User: The target is the type I-E CRISPR-associated protein Cas5/CasD from Chloroflexota: MPTLLLQCVAPLQSWDTQSRFGVRATGREPSKSGVVGLLCAALGRPRTEPVDDLATLRMGVRVDKEGQILRDWHTAGKGGYLKASGSVERKNLITSTRYYLSDAAFLVGLESDDLPLLKQLHAALSNPHWMLFLGRKACPPSLPPYLADGLKEESGLLNVLAAYPWLGRNQKQYDSLIQVRVVLEDDAGSQVFHDHPISFEKGNRQFAPRRASTTFIEKPPFHQVPGTSEVPGTLSKEEN
The starting nanobody is: EVQLVESGGGLVQAGGSLRLSCVASGIDLGIGPNAWYRQPPGNERDWVATILQDKQFYADSVKGRFTVSRDNAKNTLYLQMNSLEPEDTATYYCWDDDEDIWGQGTLVTVSS
Where do they meet?

Reply: The nanobody covers a largely hydrophobic target patch (P11, L12, L70, Y100) and a basic region (R98, R136, K137). Numbering is sequential along each chain, and residues not marked as the target's are the nanobody's. All structures and outcomes are computed, not measured.

User: Give me a call on F to Y at position 57: keep, cut, or indifferent?

Reply: F57 rests on target P11 and L12. Cut; predicted binding worsens sharply. No reliable pose emerges, perhaps because the hydroxyl fits poorly in this design.

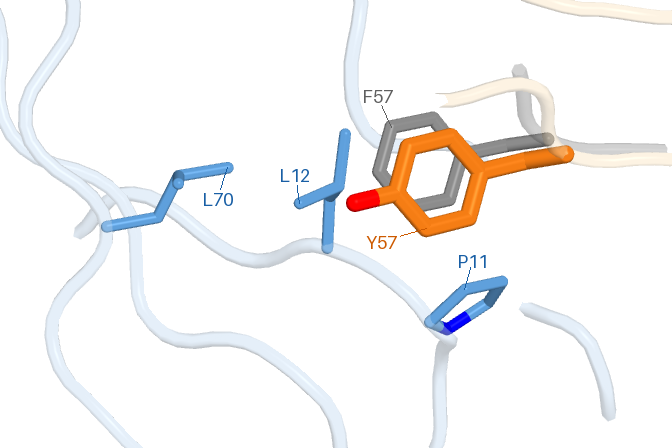
F to Y at position 57 near target P11, L12 and L70, with the old side chain gray, the new orange and the target blue. Throughout, dashed lines are the polar contacts of just the one model drawn; the text follows the consensus of the predictions, so the two can differ.

User: Does L to V at position 52 tighten or loosen the complex?

Reply: L52 touches target L12, D72 and Y100. The modelled complex loosens. Valine retains only target D72, probably lacking the reach to span the patch.

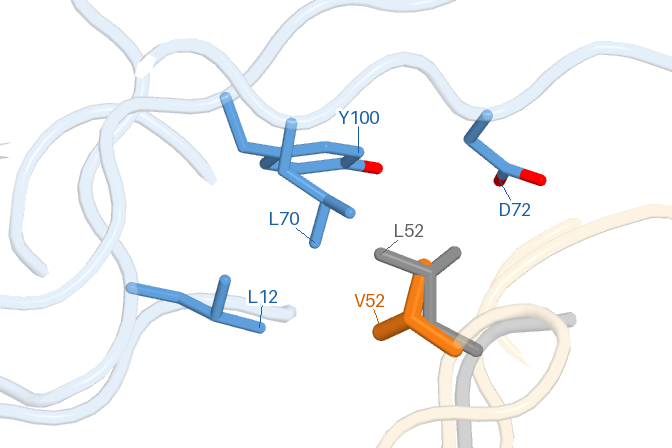
L to V at position 52, near target L12, D72 and Y100.

User: Do I to T at position 27, K to L at 55 and F to I at 57 improve or spoil binding?

Reply: I27 has no stable partner; K55 touches target L70, and F57 target P11 and L12. Predicted binding suffers badly, leaving no dependable structure to explain why.

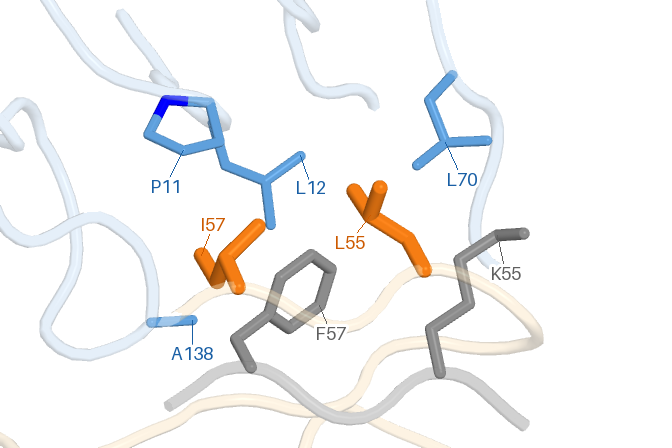
K to L at position 55 and F to I at 57, near target P11, L12 and L70.

User: Keep or cut I to K at position 27, D to I at 28 and L to F at 52?

Reply: Only L52 makes steady contact, on the hydrophobic patch. Cut; predicted binding is far weaker. The pose is uncertain, though phenylalanine may crowd the patch.

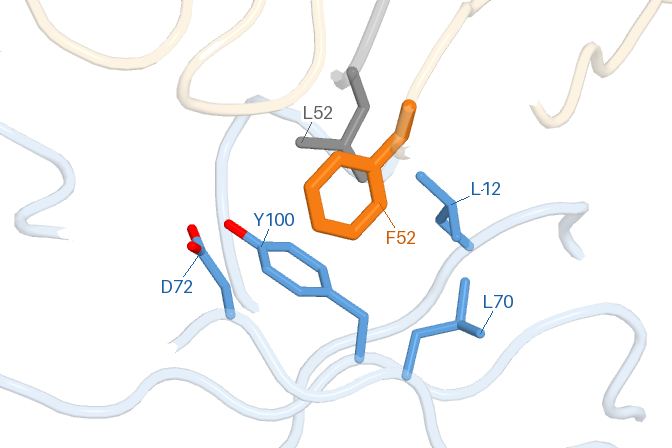
L to F at position 52, near target L12, D72 and Y100.

User: Does D to N at position 98 tighten or loosen things?

Reply: D98 forms a salt bridge with target R98. The modelled complex tightens, making this candidate the reference for further mutations. N98 has no steady partner, and Y37 loses its hydrogen bond to the target K137 backbone, so the contacts don't explain the gain.

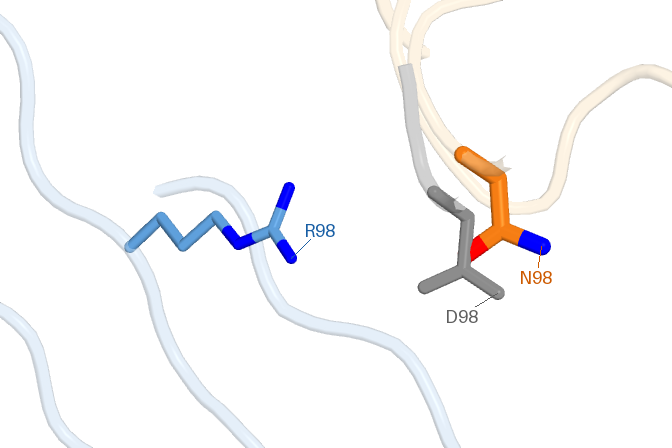
D to N at position 98, near target R98.

User: Do D to T at position 28, F to Y at 57 and D to E at 100 help or hurt?

Reply: D28 is free, F57 meets target P11 and L12, and D100 pairs with target K137. They greatly hurt predicted binding. No pose settles, and no single mutation can be blamed.

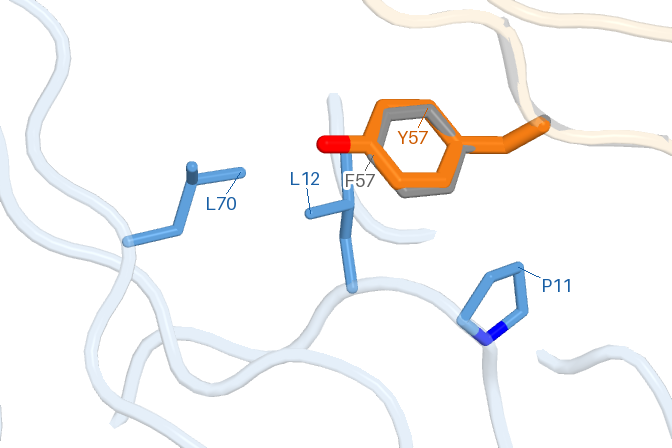
F to Y at position 57, overlaid on the reference pose near target P11 and L12.

User: Your call on L to M at position 52, F to Q at 57 and D to V at 100?

Reply: L52 and F57 cover the hydrophobic patch; D100 pairs with target K137. Cut; expected binding falls steeply. Placement is unreliable, plausibly because both a ring and a charge disappear.

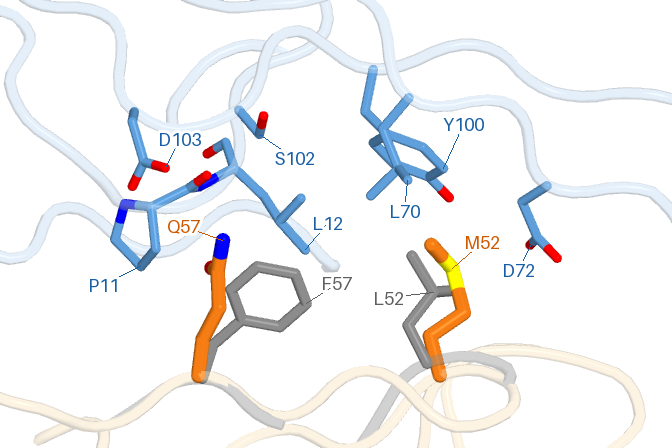
L to M at position 52 and F to Q at 57, overlaid on the reference pose near target L12 and Y100.

User: Tighter or looser with L to Q at position 52, Q to L at 53 and F to Y at 57?

Reply: L52 and F57 sit on the patch, while Q53 hydrogen-bonds to target D72 and the target W73 backbone. The prediction is much looser, without a trustworthy pose. Burying polar glutamine may contribute.

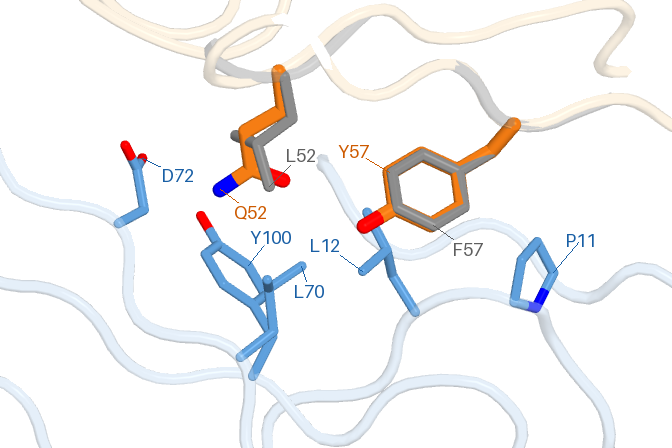
L to Q at position 52 and F to Y at 57, overlaid on the reference pose near target L12 and L70.

User: Do L to I at position 52, Q to E at 53 and W to Y at 95 improve or spoil binding?

Reply: L52 lies on the patch, Q53 bonds to target D72 and W73, and W95 touches target K137 and A138. They severely spoil predicted binding. The pose is unresolved; glutamate might repel target D72.

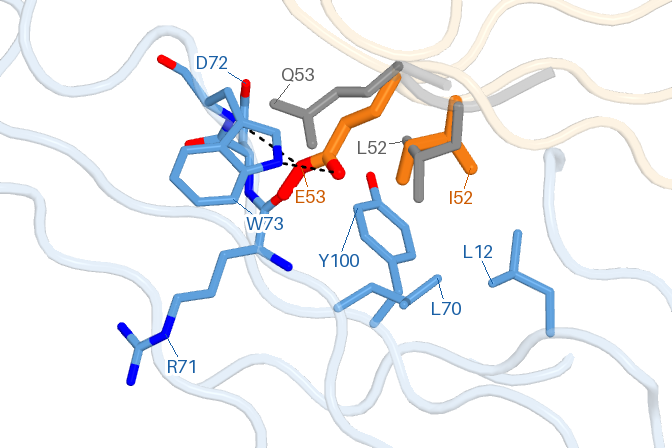
L to I at position 52 and Q to E at 53, near target L70, D72 and W73.

User: With N98 in place, keep or cut F to Y at position 57?

Reply: F57 still meets target P11 and L12. Cut; computed binding worsens. Tyrosine preserves both contacts and Y37 regains its bond, but Q53 loses target W73, suggesting that accommodating the hydroxyl has a cost.

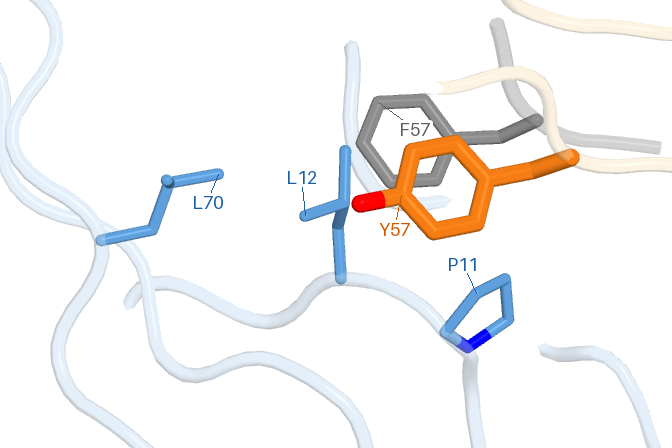
F to Y at position 57, near target P11, L12 and L70.

User: Do D to T at position 28, Q to L at 53 and D to E at 100 tighten or loosen the complex?

Reply: D28 is free, Q53 bonds to target D72 and W73, and D100 pairs with target K137. The modelled complex loosens. E100 switches to target R136, while L53 only grazes target R71 and D72. Losing glutamine's hydrogen bonds may outweigh gains elsewhere.

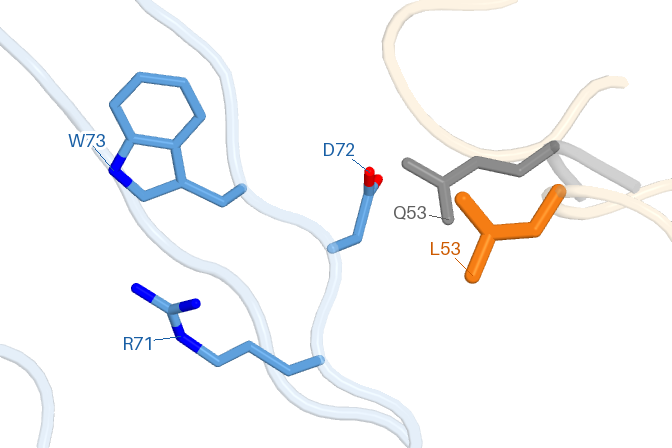
Q to L at position 53, near target R71, D72 and W73.

User: Do I to N at position 31, F to W at 57 and D to T at 97 help or hurt?

Reply: I31 brushes target H74, F57 meets target P11 and L12, and D97 pairs with target R98 and R136. Predicted binding deteriorates greatly. The pose shifts and W57 adds a hydrogen bond to target D103, but T97 merely touches target A138. The lost salt bridges are a plausible cause.

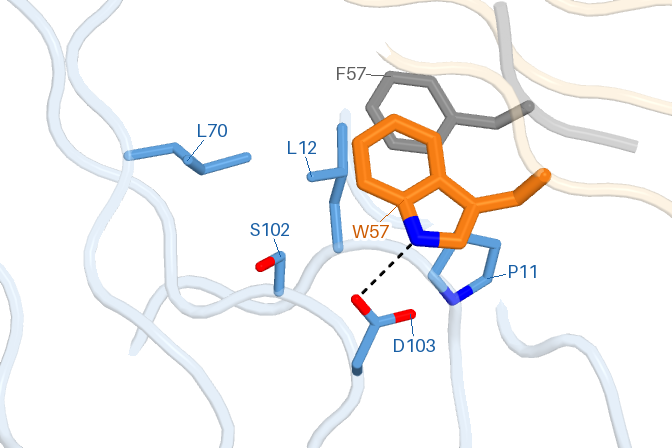
F to W at position 57, near target P11, L12 and D103.

User: Keep or cut P to A at position 33, F to Y at 57 and D to E at 100?

Reply: P33 touches target A138, F57 target P11 and L12, and D100 target K137. Keep; predicted binding improves greatly, and this candidate becomes the reference.

In a shifted pose, the backbones of A33 and G32 hydrogen-bond to target Y100 and D72, respectively. Y57 retains its packing, E100 pairs with target R136, and Q53 loses both earlier bonds. Replacing proline frees a backbone NH and may let the loop settle closer, though no candidate isolates that mutation.

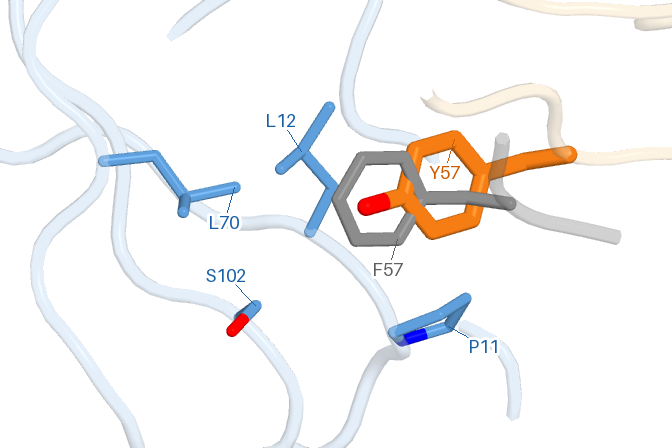
F to Y at position 57, near target P11, L12 and S102.

User: Tighter or looser with D to L at position 97?

Reply: D97 now hydrogen-bonds with target Y100, R136 and A138. The prediction is far looser, with no convincing pose. Leucine probably cannot sustain that polar network.

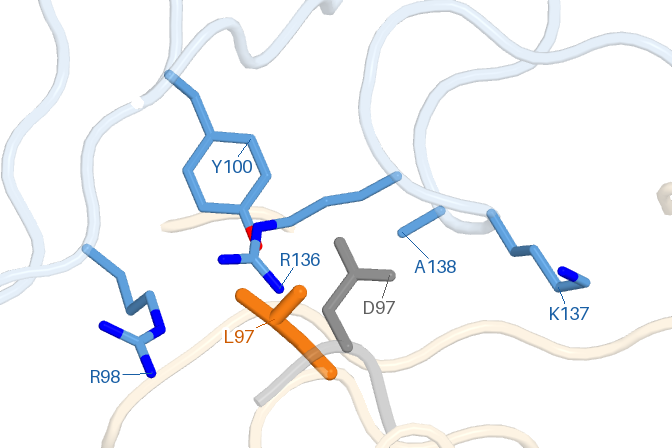
D to L at position 97, overlaid on the reference pose near target Y100, R136 and A138.

User: Do I to F at position 27, A to L at 35 and Y to I at 57 improve or spoil binding?

Reply: I27 is free, A35 touches target A138, and Y57 target P11 and L12. They badly spoil predicted binding. Those contacts persist, but the pose moves, and T50 and D97 lose hydrogen bonds to the target A138 backbone. Bulkier L35 may push that loop away.

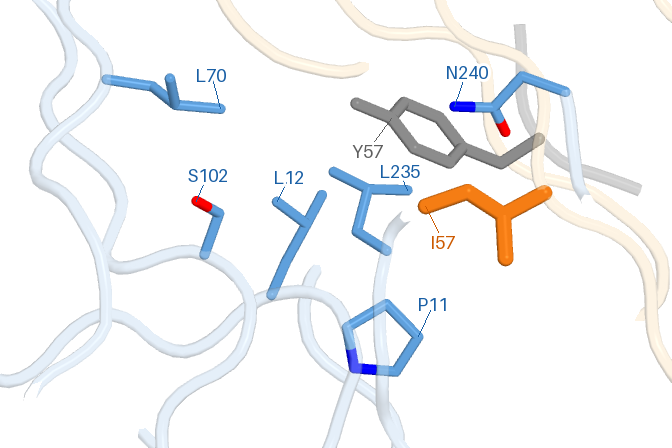
Y to I at position 57, near target P11, L12 and L235.

User: Which design is best overall?

Reply: The one carrying A33, Y57, N98 and E100, predicted to bind far better than the start, with a confidently modelled interface: EVQLVESGGGLVQAGGSLRLSCVASGIDLGIGANAWYRQPPGNERDWVATILQDKQYYADSVKGRFTVSRDNAKNTLYLQMNSLEPEDTATYYCWDDNEEIWGQGTLVTVSS

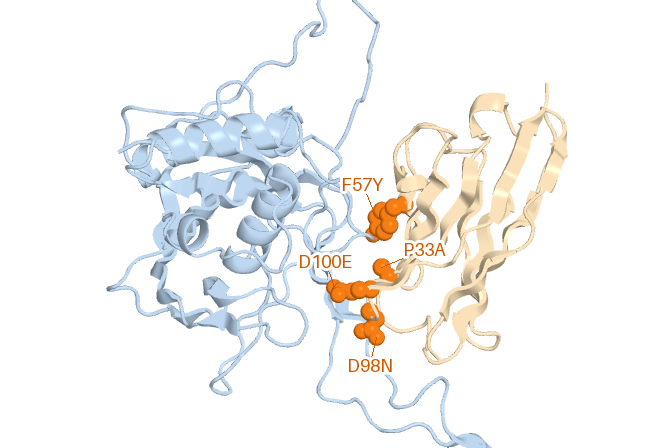
The final complex, with the target pale blue, the nanobody pale orange and mutated side chains as orange spheres.

User: What does this target want from a binder?

Reply: The predictions favor leucine at 52 and an aromatic ring at 57 on the hydrophobic patch, plus aspartate at 97 for hydrogen bonding around target Y100 and A138. Aromatic Y37, W47 and W95 pack around target K137 and P140, though none is varied alone. Neutral asparagine is preferred to aspartate at 98, and ultimately hydrogen-bonds to target R98.

A33, Y57 and E100 are favored as a set, since tyrosine alone weakens predicted binding. The predictions argue against shortening L52, making position 97 hydrophobic and, less certainly, enlarging A35 or placing leucine or an acid at 53.